A protein surface that mixes oily side chains with charged ones poses two problems at once: a partner must shield the former from water without leaving the latter buried and unpaired. The hydrogenase assembly protein HupF presented such a surface to a 70-residue minibinder. Every structure and effect described here came from computation, and none was confirmed by experiment.

The target sequence was: MCLAIPAQVQEFLEDYLIIADFGRGVKREVSIALLGEELQIGDWILIHTGYAVSKMSPEEAQETLDLWEELWKSEEERNNFLQQS

The starting binder was: SKADEKEAIKIILKAILASILAEIKAIEKILNSNSGGLSDKVRKILKKILKILQKQYDKTAKKLKEAENQ

This is the structural model for those sequences.
Amino acid sequence: MCLAIPAQVQEFLEDYLIIADFGRGVKREVSIALLGEELQIGDWILIHTGYAVSKMSPEEAQETLDLWEELWKSEEERNNFLQQS
Amino acid sequence: SKADEKEAIKIILKAILASILAEIKAIEKILNSNSGGLSDKVRKILKKILKILQKQYDKTAKKLKEAENQ
């Protein structure tokens, strides 16, 4: 499963590249070539397979991150149950 | 060239849409099957994820339409 992940613009690079901050010390190069709008440092963007596909409000971004964390915790619980059987 | 770049953008957007659609269909299959061991909590989480993926699909499809009109 390849879920799109919210991240924040941290730094503008050359051409259509930026450094996006995924939190927890994870920073990666991301292409903004698909966006047709201006970005500022700190803006939330939705990233799919190395491309920013849309801008997000901070509220949208946090809701999505919380949901991904819930999914991760639920899969962890399911895996632990299966290992006990 | 600019024409090649516009075509590449459309190809990438189509690939992203295909990926999102595949995720949506996988989740729908899980939710529609008679699951053994899938808790109500996990079902609720998957339904929320499905709503988010639909929104992501719609936003990305709009970008593809804009790229096709340029």

Each variant was made from the current lead, the best design so far, and compared with it. Mutated residues belong to the binder, and their contact partners to the target.

The first variant carried K48R and I49M in the binder's second helix, where neither original residue had assignable contacts because the starting design could not be docked reliably. As modeled, the pair appeared to impair binding. The variant had no settled placement either, so the structure offered no explanation.

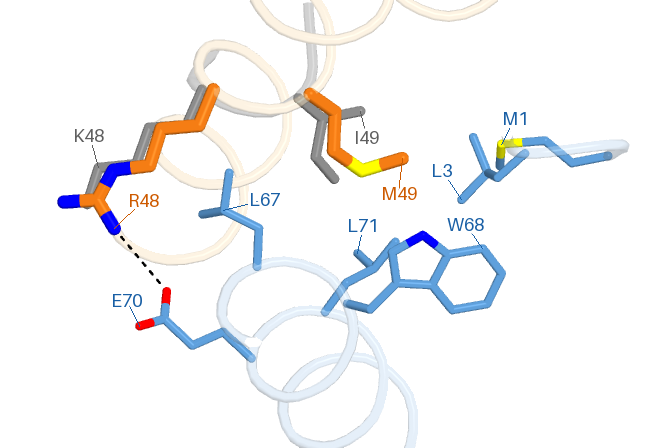
I49M and K48R are shown near target Leu67, Trp68, Glu70 and Leu71, with old side chains in gray, new ones in orange and target residues in blue. Throughout, dashed lines are the polar contacts of just the one model drawn; the text follows the consensus of the predictions, so the two can differ.

V42E and K63R changed two other residues of that helix, also without known partners. They were likely beneficial for binding, and the variant became the current lead. The binder now took a definite position, with Glu42 forming a salt bridge to target Arg78 and Arg63 hydrogen bonding to the backbone of target Leu34. These widely spaced links may have fixed the helix in register.

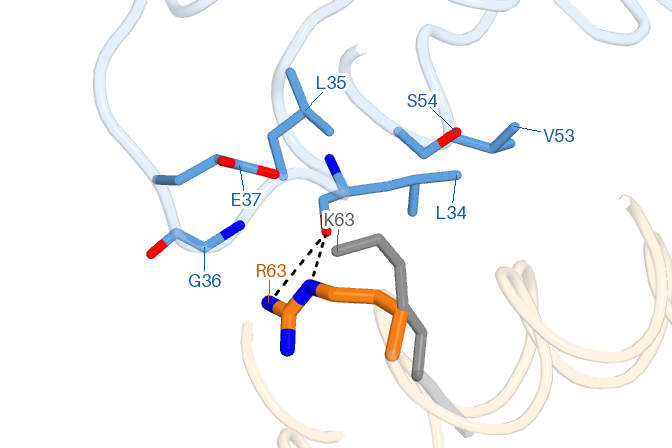
K63R is shown near target Leu34, Leu35 and Gly36.

Q56W and R63Q replaced a glutamine resting against target Leu46 and the arginine bonded to target Leu34. Predicted binding deteriorated sharply, and the binder lost its defined placement. Either the bulk of tryptophan or the shorter reach of glutamine could have been responsible.

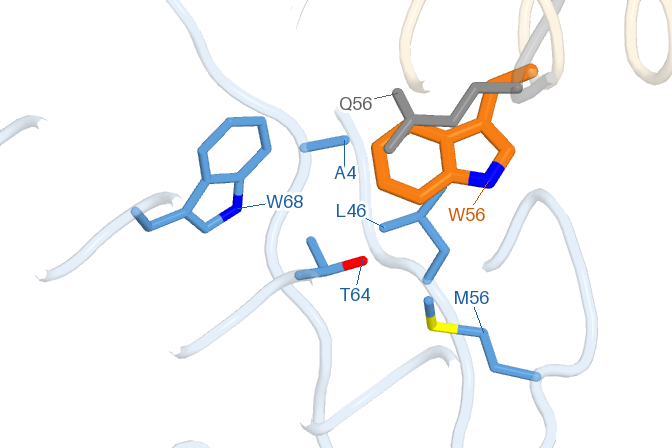
Q56W is shown among target Ala4, Leu46, Thr64 and Trp68.

I12L altered a first-helix residue lying against target Leu34 and Tyr51, while E42D shortened the partner of target Arg78. Together they weakened modeled binding. Leu12 kept both neighbors, and Asp42 kept the salt bridge and added a hydrogen bond to target Ser74. Binder Gly37 lost a backbone bond to Arg78, but the contacts gave no clear cause.

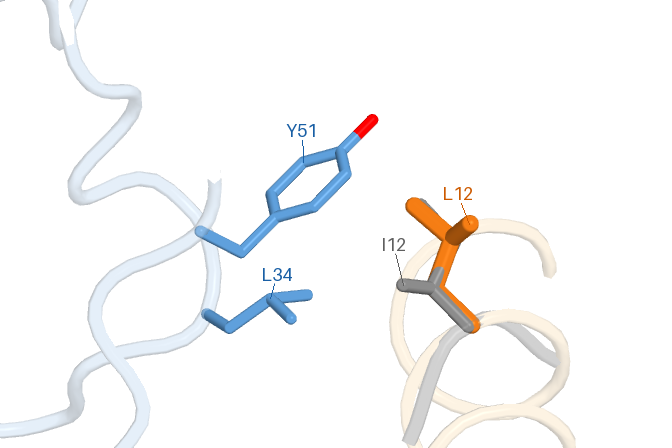
I12L is shown beside target Leu34 and Tyr51.

I52L changed a residue touching target Trp68, and K55R one with no lasting partner. This form was predicted to grip the target more tightly, and both mutations were carried forward. Leu52 spanned target Thr64, Leu67 and Trp68, while Arg55 paired with target Glu63. Leucine branches farther from the backbone and may have fitted the target helix better, although the new charge pair could equally have helped.

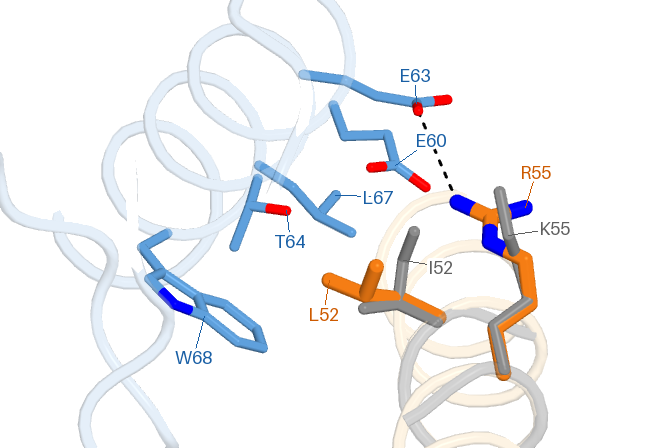
I52L and K55R are shown with target Glu63, Thr64, Leu67 and Trp68.

I49V trimmed a side chain that met target Leu67, Trp68 and Leu71, and T60I replaced one that only grazed target Val53. In the model, the pair appeared to enhance binding greatly, and it joined the current lead. Val49 retained Leu67 and Trp68, Ile60 settled against Val53, and binder Lys59 gained a hydrogen bond to target Ser54. Less crowding at one position and better nonpolar cover at the other were both plausible contributors.

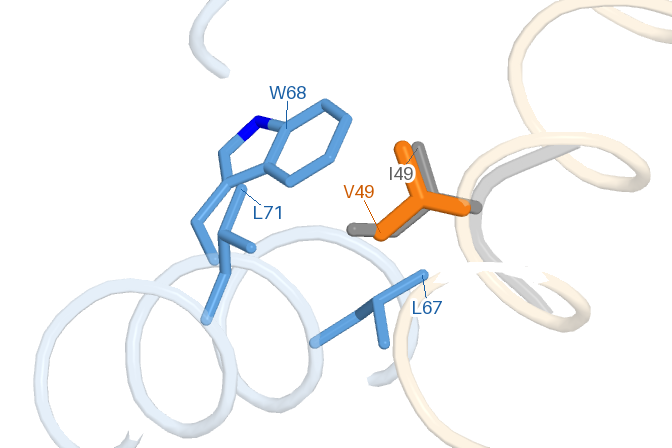
I49V is shown facing target Leu67, Trp68 and Leu71.

G37Q changed a loop glycine that brushed target Arg78, and V49M lengthened the valine on target Leu67 and Trp68. The combination was likely very detrimental to binding. Yet the Gln37 backbone bonded to Arg78, and Met49 extended to target Leu71. The added contacts perhaps came at the price of loop strain or crowding between helices.

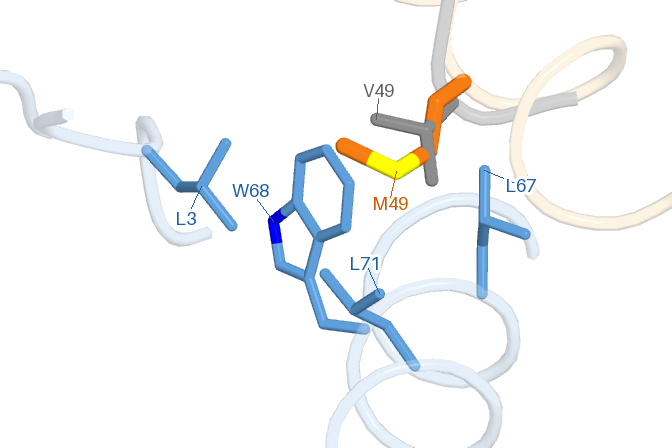
V49M is shown with target Leu3, Leu67, Trp68 and Leu71.

L53Y and Q56W put aromatic rings in place of a leucine at the edge of target Trp68 and the glutamine on target Leu46. Computed binding deteriorated. Tyr53 lay against Trp68 and bonded to the backbone of target Cys2, while Trp56 touched target Ala4, Leu46, Thr64 and Trp68 and bonded to Glu60. Binder Leu52, however, lost Trp68, suggesting that the rings displaced useful packing.

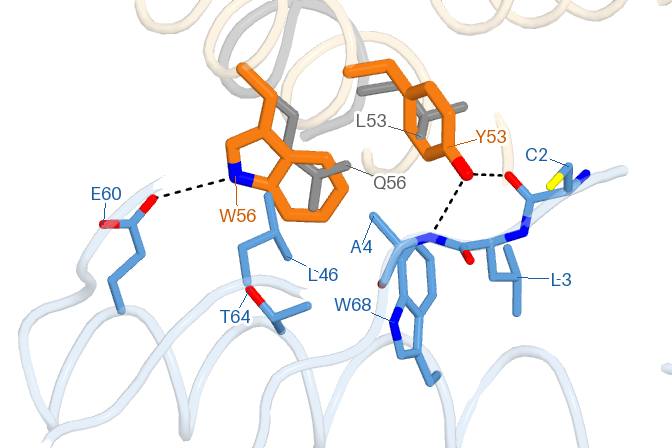
L53Y and Q56W are shown among target Cys2, Leu46, Glu60 and Trp68.

L52I reverted the leucine spanning target Thr64, Leu67 and Trp68, and I60K placed a charge on the residue covering target Val53. These mutations severely weakened predicted binding, leaving no reliable arrangement of the complex. The cost of desolvating lysine against a nonpolar patch was a plausible cause, though it could not be separated from the reversion.

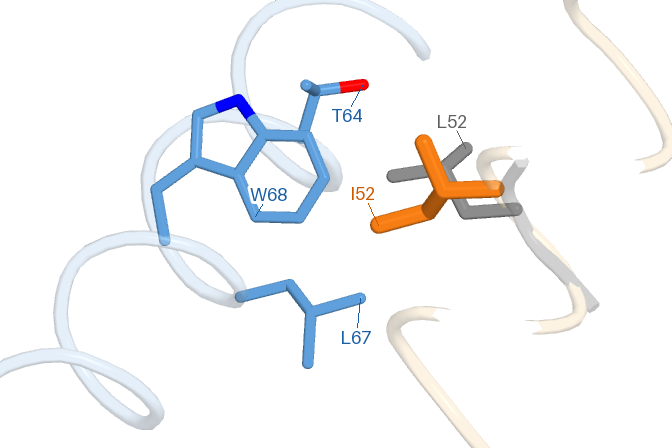
L52I is laid onto the earlier design's pose beside target Thr64, Leu67 and Trp68.

G36E replaced a loop glycine whose backbone bonded to target Arg78, and K48H a lysine that lay on target Leu67 and paired with Glu70. This form was expected to hold the target less tightly. Glu36 found no stable partner, and His48 kept Leu67 but traded the salt bridge for a hydrogen bond to target Glu63. Either lost link may have mattered.

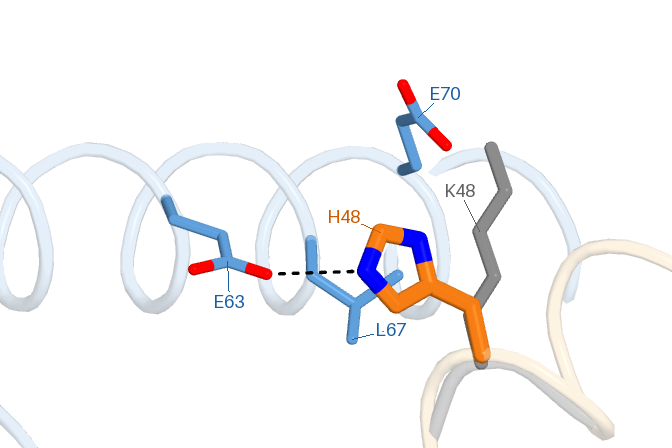
K48H is shown with target Glu63, Leu67 and Glu70.

I12T and I20S introduced hydroxyl groups where one isoleucine met target Leu34 and Tyr51 and another skimmed target His48. When modeled, they appeared to leave binding essentially unaffected, and were not retained. Thr12 kept both neighbors, while Ser20 made no persistent contact. New packing of binder Ile16 on target Tyr51 and binder Ile27 on target Met1 may have compensated.

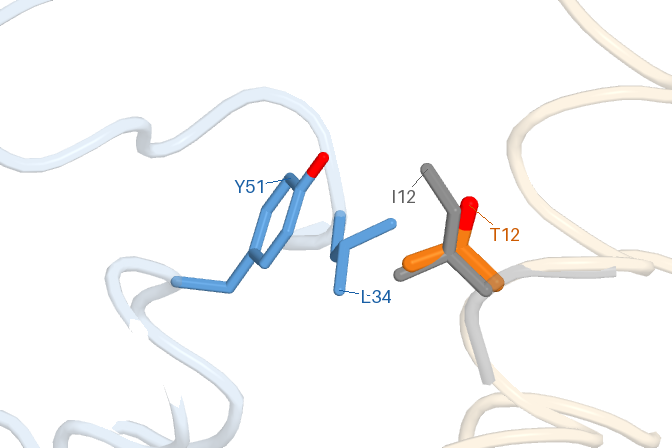
I12T is shown beside target Leu34 and Tyr51.

K48R and R63K exchanged basic residues, the first touching target Leu67 and Glu70, the second the backbone of target Leu34. The exchange was likely neutral for binding, and the current lead stood. Arg48 preserved both contacts and Lys63 bonded to the backbone of target Leu35, suggesting that either long cation could serve.

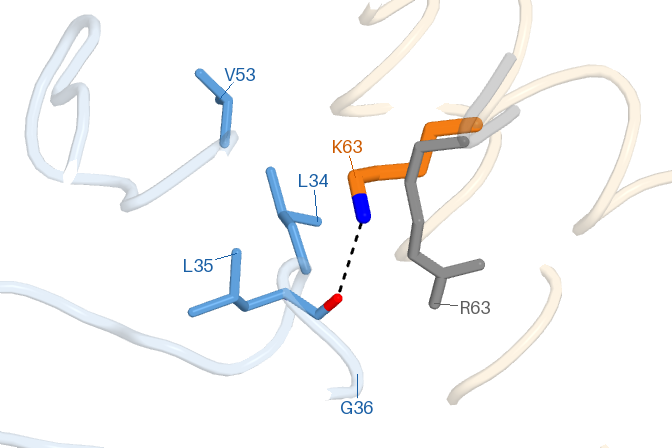
R63K is shown near target Leu34, Leu35 and Gly36.

K14E reversed a charge with no regular target partner, while K59R changed a lysine engaging target Ser54, Glu60 and the Lys55 backbone. Predicted binding remained comparable, and neither mutation was kept. Glu14 stayed uninvolved and Arg59 reproduced the lysine's interactions, which probably explained the tolerance.

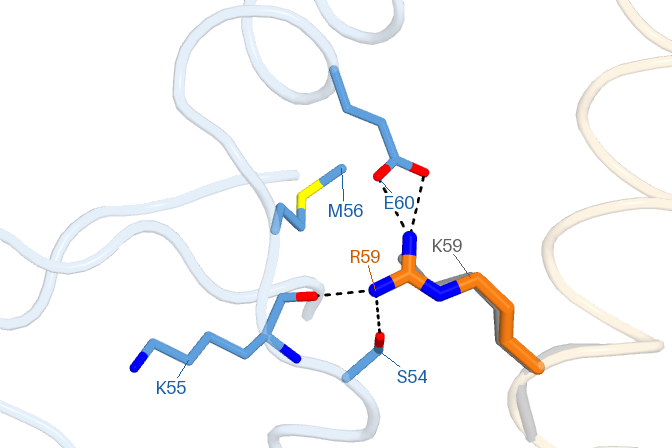
K59R is shown with target Ser54, Lys55 and Glu60.

E42A removed the carboxylate paired with target Arg78, and V49F enlarged the valine on target Leu67 and Trp68. Together they greatly weakened modeled binding, and the binder could no longer be placed with confidence. The lost salt bridge, an oversized ring, or both may have unseated it.

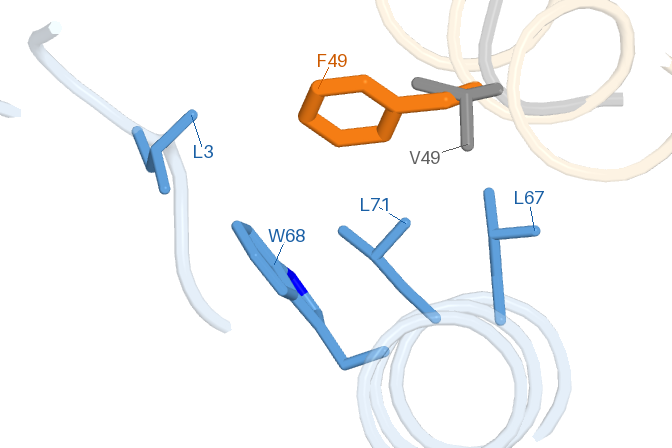
V49F is shown among target Leu3, Leu67, Trp68 and Leu71.

I20V shortened a residue in marginal contact with target His48, and L52F enlarged the leucine on target Thr64, Leu67 and Trp68. This form was predicted to grip less tightly. Val20 remained marginal, while Phe52 gave up Leu67 for target Leu46. Binder Lys59 lost its bond to target Ser54 and binder Gln56 gained one, hinting that the ring had shifted the helix.

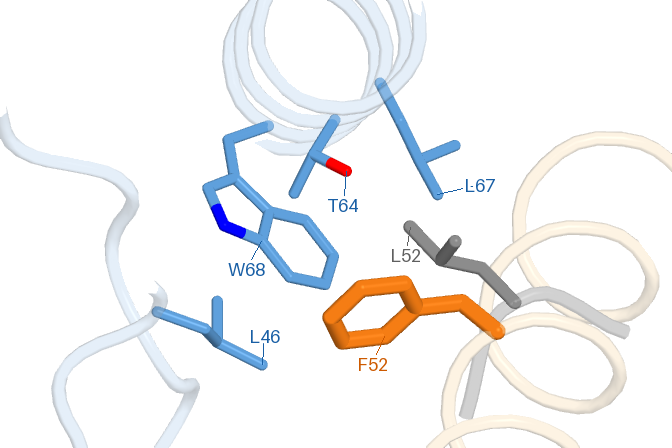
L52F is shown with target Leu46, Thr64, Leu67 and Trp68.

K41Y replaced the lysine paired with target Glu77, and Q56D made the residue on target Leu46 acidic. In the model, these changes appeared to impair binding strongly. Tyr41 merely brushed target Glu70 and Ser74, Asp56 stayed against Leu46, and binder Lys59 lost its bond to target Ser54. The missing salt bridge and a charge in nonpolar surroundings were both likely costs.

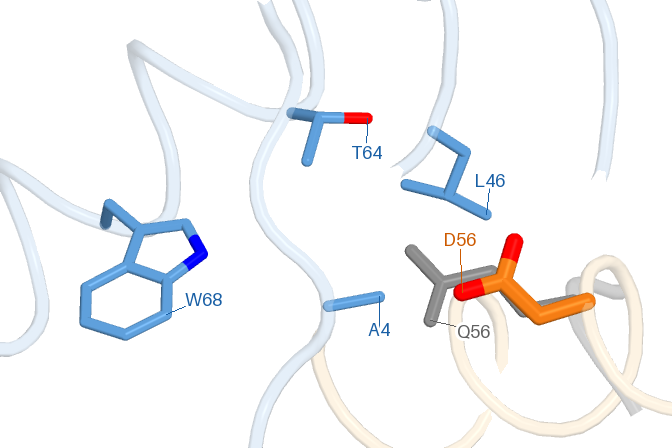
Q56D is shown among target Ala4, Leu46, Thr64 and Trp68.

The best design overall carried V42E, I49V, I52L, K55R, T60I and K63R, and was predicted to bind far better than the start. Its sequence was: SKADEKEAIKIILKAILASILAEIKAIEKILNSNSGGLSDKERKILKKVLKLLQRQYDKIAKRLKEAENQ

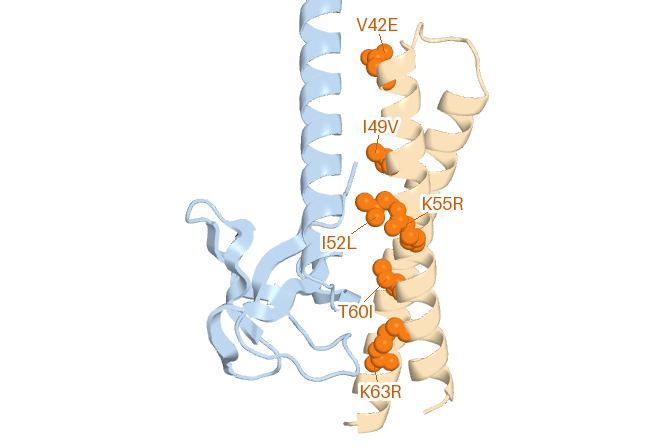
The final complex is shown with the target in pale blue, the binder in pale orange and the side chains that differ from the start as orange spheres.

Against HupF, the predictions favored a nonpolar center of moderately sized side chains, although the pairing of mutations left each individual preference an inference. Binder Ile45, Val49 and Leu52 followed the target helix from Thr64 to Leu71, neutral Gln56 met target Leu46, and Ile60 covered target Val53. From the binder's first helix, Ile9, Ile12 and Leu13 gathered around target Leu34.

Around this center, the predictions favored complementary polar groups: an acid at binder position 42 for target Arg78, bases at 41, 48 and 59 for target Glu77, Glu70 and Glu60, and a long basic hydrogen bond donor at 63 for the target's loop backbone. They disfavored variants that put bulk at binder positions 49, 52 or 56, placed charge at 56 or 60, replaced the loop glycines or gave up the flanking salt bridges, even when new contacts appeared.